Replacements in a minibinder against a DUF2267 domain-containing protein

The starting design is a 63-residue minibinder with three helices, modelled against a helical DUF2267 domain-containing protein from Actinomycetes. All structures and binding outcomes described here come from computation, and none has been measured.

Target sequence: MKYDEFMTKVGGRADVSLETADALTAATLQTLAERISGGEATQLAKYLPEELRPHLTGAEELAQRFDSQAFVRRVAERAGTEPERAATGIRAVFATLREETPREELKDVLTQLPKDYSSLVGAKP

Starting binder sequence: NPPPTEEDYEAAREVFRQFRELRRRFRERGASPEDGRAAFRASVREVRGLGFTDRQMAALLAE

Here is the predicted structure of the unmutated complex.
């Protein structure tokens, strides 16, 4: 998938400007990289447009454990938006990832997320 | 404001064509991914300045 195509899908799903879609995508991926193992982040990055890959593969850090409310808060802070918009953006990013990522690869990522993330990532397959 | 003219559409398409060409050259020459994101933001700002909504821009990018 091309970078601009990814942005138009996120923007349409979240009903935000294309610039805000880019900011929410970056913030979501950067926050996800903190929450999942570096191995899973690296695998997921292979299915992203090249412009977005560094958000998942930037710092090689150990996975941090935090709940979905903290995930939303971190995304909101990174993107400079309100928590409600951040949550909508997170859902839009995961919906776009689900469309473009093989089911089994995304499943490996989602199994690292606790049940309270369901409202952000949708039902597990 | 009046709706975009045919000339405005041609200008907007040219902006996005140049962005996609620049994106391709960035990948070939090893430019940073942030340069690609910055170029996208600049292209969107320029086309918005021509009077296009984000929905209209999404449609142009889908061409």
């Amino acid at each position: 998938m091309k970078y601009d195509e990814f942005m138009t899908k996120v923007g349409g799903r979240a009903d935000v400007s294309l610039e805000t879609a880019d900011a929410l995508t970056a913030a979501t991926l950067q926050t996800l990289a903190e929450r999942i193992s570096g191995g899973e982040a690296t695998q997921l990055a292979k299915y992203l447009p090249e412009e977005l890959r560094p958000h998942l593969t930037g710092a090689e850090e150990l996975a941090q454990r935090f709940d979905s409310q903290a995930f939303v808060r971190r995304v909101a802070e990174r993107a400079g938006t309100e928590p409600e918009r951040a949550a909508t953006g997170i859902r839009a990013v995961f919906a776009t990832l689900r469309e473009e990522t093989p089911r089994e690869e995304l499943k490996d990522v989602l199994t690292q997320l606790p049940k309270d993330y369901s409202s952000l990532v949708g039902a597990k397959p | 404001n009046p709706p975009p003219t045919e000339e405005d559409y041609e200008a907007a398409r040219e902006v996005f064509r140049q962005f996609r060409e620049l994106r391709r050259r960035f990948r070939e020459r090893g430019a940073s991914p942030e340069d690609g994101r910055a170029a996208f933001r600049a292209s969107v700002r320029e086309v918005r300045g021509l009077g296009f909504t984000d929905r209209q821009m999404a449609a142009l990018l889908a061409e």

Binder helix 2 lies across the site, with F40 against target Y3, D4, M7 and L18, V44 against L18, and P33 against E51 and P54. Its arginines form salt bridges, R37 and R41 with target D22 and R48 with E19. Helix 1 sets F19 on target Y3 and D4, and pairs R20 with D4, R23 with E51 and R27 with E50. On helix 3, D54 meets target S17 and L18, while A58 and L61 rest on T8. Each mutant is compared with its parent, the best design up to that point.

The first mutant replaces D with E at position 54, and predicted affinity is essentially unchanged. In the binder's third helix, either residue packs against target S17, hydrogen bonds to the backbone of L18 and sits near the like charge of E19. The extra methylene appears to alter little, and the parent stays.

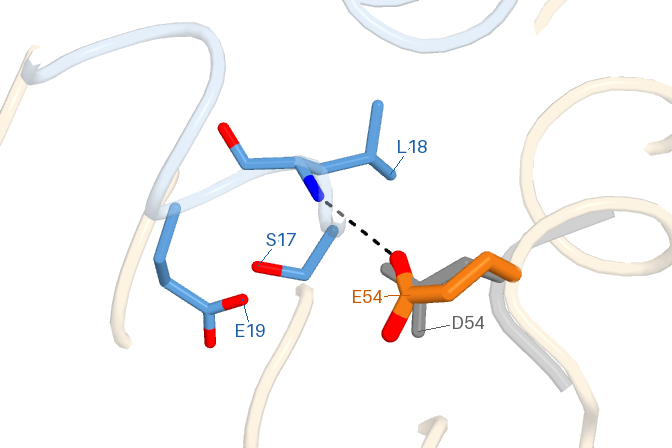
D to E at binder position 54 beside target S17, L18 and E19, with the old side chain in gray, the new one in orange and target residues in blue. Dashes in these pictures mark polar contacts in a single prediction; the text goes by what most predictions agree on, which may be fewer bonds.

Combining R to E at position 48 with L to Y at position 61 gives a much lower predicted affinity. In the parent, R48 pairs with target E19 and L61 packs on D4 and T8, whereas the mutant cannot be placed reliably. An acid facing E19 could be repelled, and a tyrosine could crowd helix 3, but the two effects cannot be separated. Neither replacement is kept.

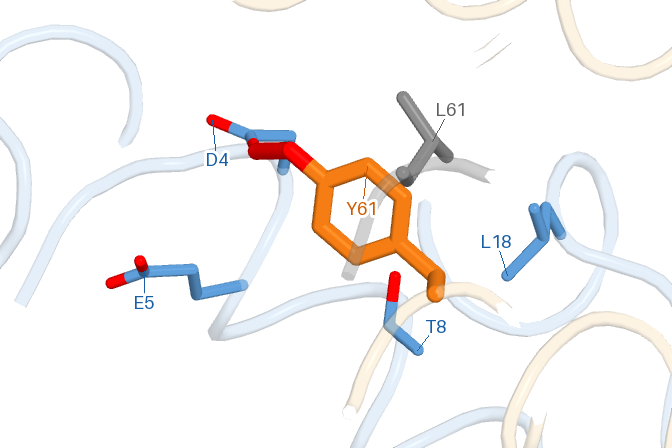
L to Y at binder position 61, with target D4, E5, T8 and L18.

For R to Y at position 48, the predicted effect is negative. Tyrosine has no charge with which to maintain the salt bridge to target E19, and again no dependable binding arrangement emerges. Both mutants at this helix 2 position are consistent with a need for positive charge, and R48 remains.

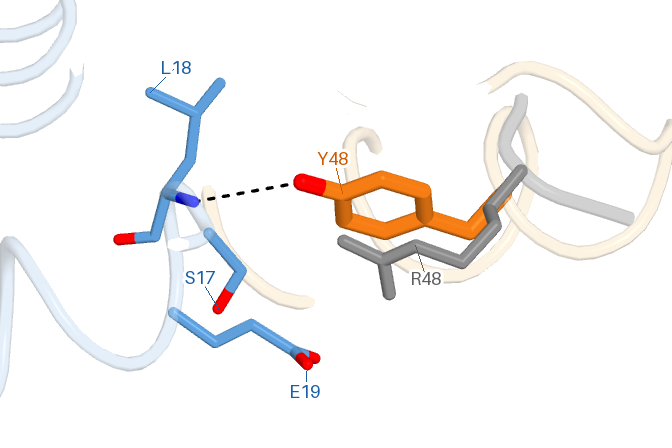
R to Y at binder position 48, with target S17, L18 and E19.

With F to M at position 19, predicted affinity is much higher. The phenylalanine on helix 1 packs against target Y3 and D4, while methionine only grazes D4. Nearby, binder R23 gains a salt bridge to D4 and keeps its bridge to E51, although it stops packing on that residue; binder R37 also loses contact with H55. A slimmer, flexible side chain may give R23 room to reach both acids. This mutant becomes the parent.

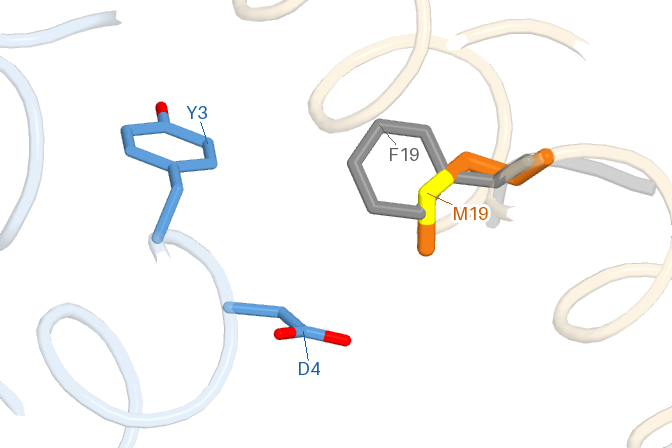
F to M at binder position 19, with target Y3 and D4.

The next mutant carries R to K at position 23 and L to Q at position 61, and the predicted effect is strongly negative. The parent's R23 packs on target Y3 and bridges D4 and E51, and its L61 packs on T8. The mutant's placement is too uncertain to assign contacts. Lysine keeps the charge but lacks arginine's broad guanidinium group, and glutamine makes a hydrophobic contact polar. Either could be responsible, and both are dropped.

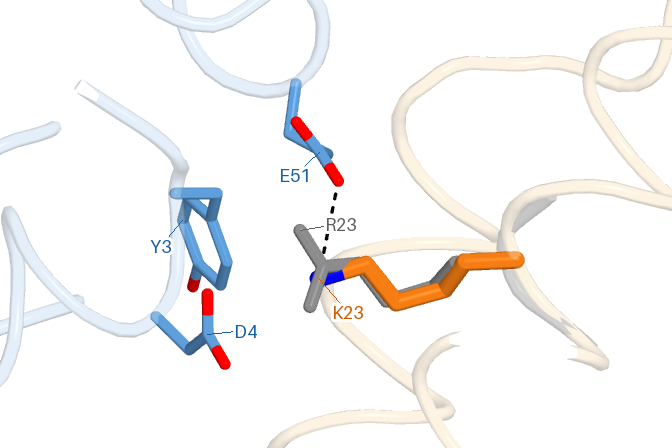
R to K at binder position 23, with target Y3, D4 and E51.

R to Y at position 45, together with A to N at position 58, lowers predicted affinity sharply. On helix 2, R45 only brushes target E19, and tyrosine makes no lasting contact. On helix 3, asparagine packs on T8 as alanine does. The losses appear elsewhere, in the salt bridge from binder R41 to D22 and the hydrogen bond from binder D54 to the L18 backbone. One or both bulkier residues may shift the helices, and the parent is retained.

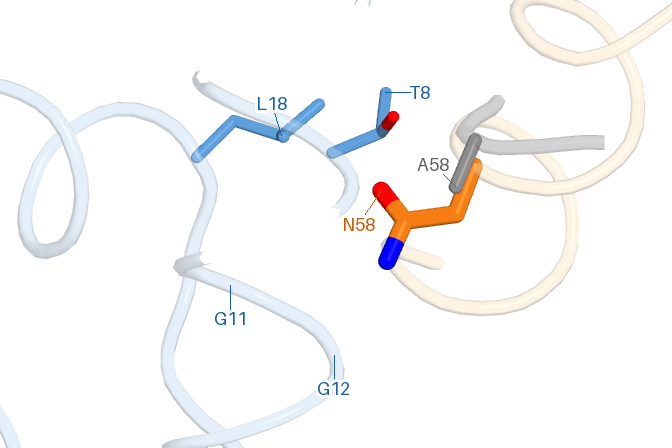
A to N at binder position 58, with target T8, G11, G12 and L18.

D to E at position 54, now made in the M19 parent, has a neutral predicted effect. Packing on target S17, the hydrogen bond to the L18 backbone and the proximity to E19 all persist. The position seems to accept either acid, and the parent keeps D54.

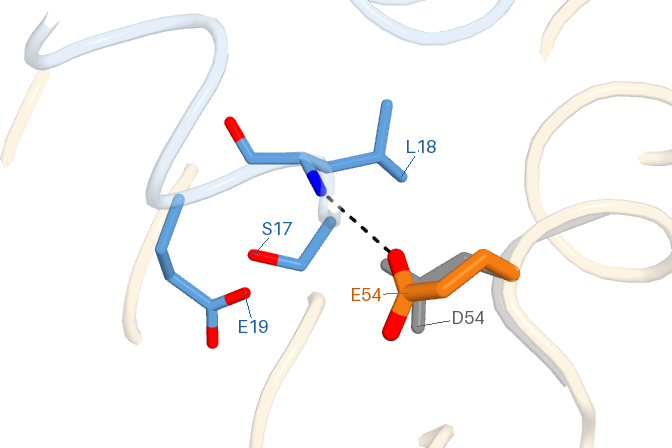
D to E at binder position 54 in the M19 parent, with target S17, L18 and E19.

Predicted affinity is higher after replacing G with S at position 36. Both residues make only marginal contact with target E51. Elsewhere, binder R41 begins to pack on E19, and R23 leaves Y3. These shifts do not clearly explain the gain, though replacing a flexible glycine may steady helix 2. S36 is carried forward.

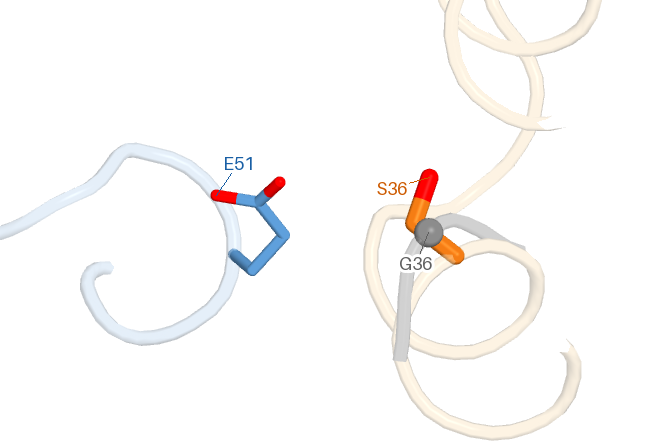
G to S at binder position 36, with target E51.

G to A at position 49 leaves predicted affinity about where it was. Neither residue has a sustained contact with the target. Alanine generally favors helices, but that brings no evident benefit at this point in helix 2, and the replacement is not adopted.

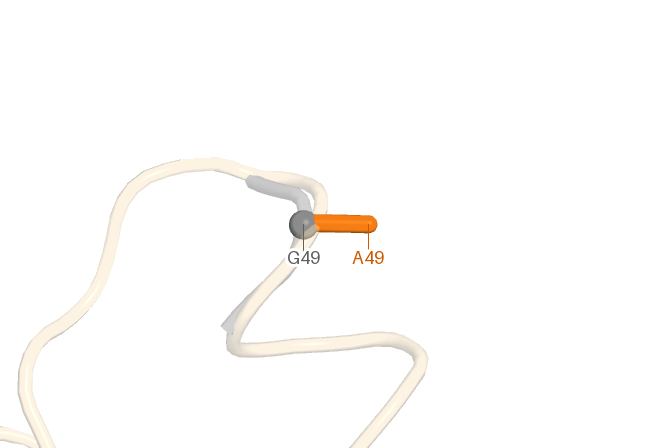
G to A at binder position 49, with no target residue near enough to be drawn.

Replacing F with H at position 40 has a large negative predicted effect. The phenylalanine sits in the middle of the interface against target Y3, D4, M7 and L18, and with histidine the binder finds no reliable position. The smaller, more polar ring is probably a poor match for this mostly hydrophobic patch. F40 is retained.

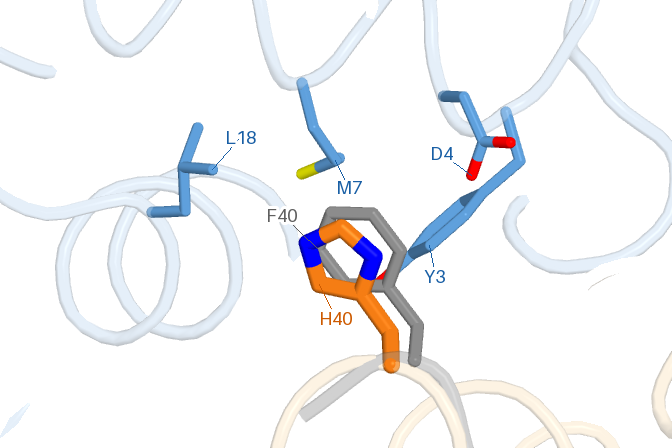
F to H at binder position 40, with target Y3, D4, M7 and L18.

Under R to H at position 23, predicted affinity is far lower. Histidine packs on target Y3, and binder M19 now packs on D4, but the salt bridges to D4 and E51 are gone. This single replacement suggests that the position needs a long, positively charged side chain, which short and mostly neutral histidine cannot supply. The parent keeps R23.

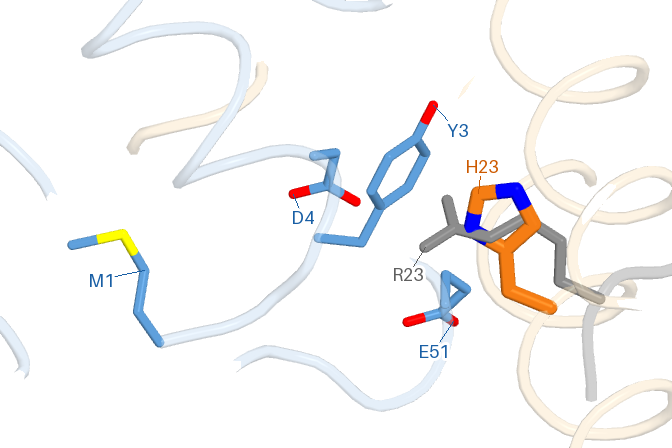
R to H at binder position 23, with target M1, Y3, D4 and E51.

R to L at position 29 makes no appreciable difference to predicted affinity. This helix 1 position has no persistent target contact with either side chain, which probably explains why its charge is dispensable. The parent is unchanged.

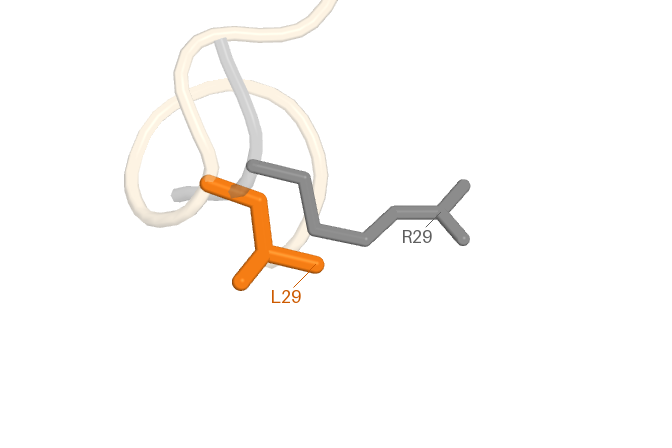
R to L at binder position 29, with no target residue near enough to be drawn.

When D to E at position 54 is paired with A to L at position 62, the predicted effect is positive. Alanine makes no steady contact, whereas leucine reaches target E5 and T8, extending the packing of helix 3. E54 keeps the S17 contact and the backbone hydrogen bond but no longer packs on L18, and binder R20 loses its bridge to D4. The neutral results for E54 in earlier parents hint that the leucine matters, but L62 is not tested alone, so the gain is assigned to the pair. Both enter the parent.

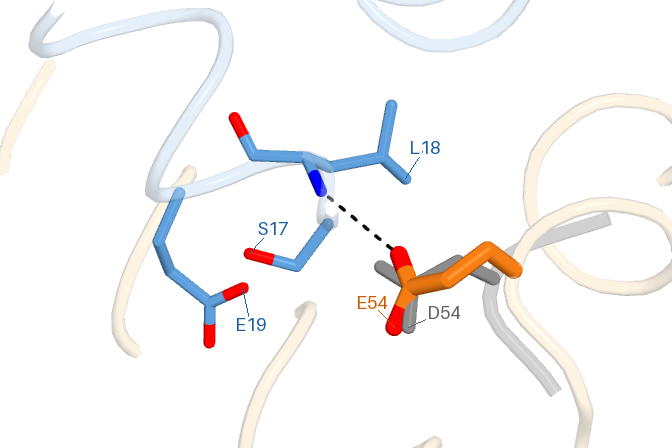
D to E at binder position 54 in the mutant that also carries L62, with target S17, L18 and E19.

A to L at position 31 yields a lower predicted affinity. The residue lies in the loop between binder helices 1 and 2 and stays clear of the target in both designs. Binder S36 gains a hydrogen bond to E51, so the contacts do not account for the decline. Leucine may fit the loop less well, and A31 stays.

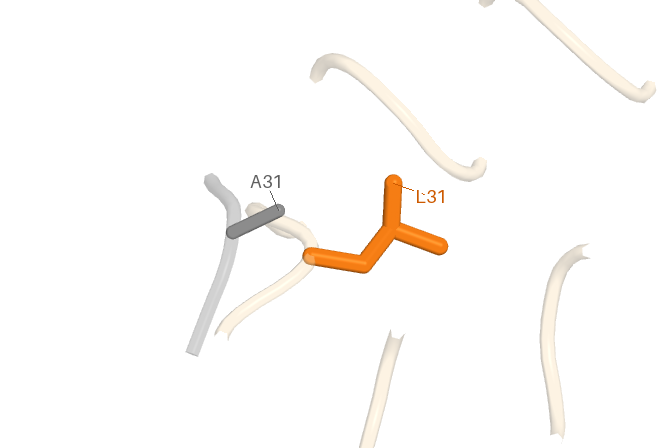
A to L at binder position 31, with no target residue near enough to be drawn.

The predicted effect of F to Y at position 40 is negative. Tyrosine still packs on target Y3, D4 and M7 but loses L18. As with histidine, a more polar ring seems to suit this patch less well than phenylalanine, and the replacement is discarded.

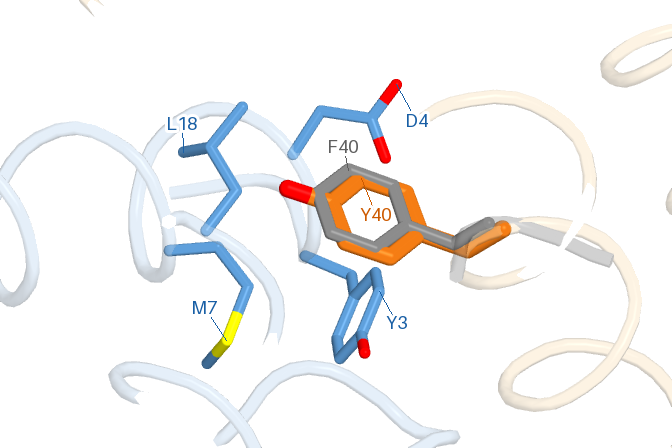
F to Y at binder position 40, with target Y3, D4, M7 and L18.

A mutant with R to K at both positions 41 and 45 has roughly the parent's predicted affinity. K41 preserves the packing on target E19 and the salt bridge to D22, and also packs on D22. K45, like arginine, only skims E19. Binder R23 loses its bridge to E51 with no evident net cost. Either basic residue appears adequate at these helix 2 positions, and the parent keeps its arginines.

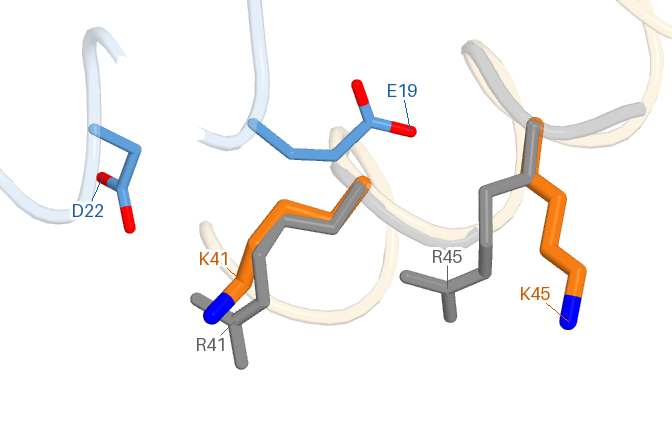
R to K at binder positions 41 and 45, with target E19 and D22.

The best design overall carries F to M at position 19, G to S at position 36, D to E at position 54 and A to L at position 62. Its predicted affinity is much higher than that of the starting design, and its interface is modelled with confidence.

Final binder sequence: NPPPTEEDYEAAREVFRQMRELRRRFRERGASPEDSRAAFRASVREVRGLGFTERQMAALLLE

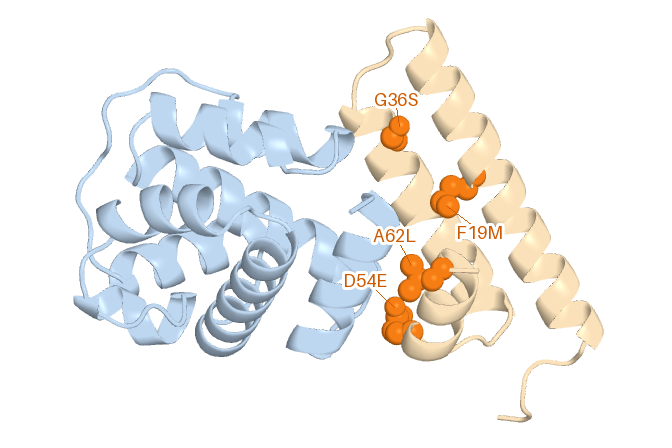
The final complex, with the target in pale blue, the binder in pale orange and the side chains that differ from the start as orange spheres.

For this target, the predictions favor a hydrophobic center ringed by positive charge. Binder F40 covers target Y3, M7 and L18, supported by V44 on L18 and P33 on E51 and P54. Around it, R23 pairs with D4 and E51, R37 and R41 with D22, and R48 with E19; lysine is tolerated at positions 41 and 45. Methionine is preferred to phenylalanine at position 19, and serine to glycine at position 36. On helix 3, the favored arrangement has D or E at position 54 bonded to the L18 backbone, with A58, L61 and L62 against T8.

The predictions disfavor polar rings at position 40, loss of positive charge at positions 23 or 48, and leucine at loop position 31. Polar replacements at positions 58 and 61 also warrant caution, although they lower predicted affinity only in mutants carrying a second replacement and are never tested alone.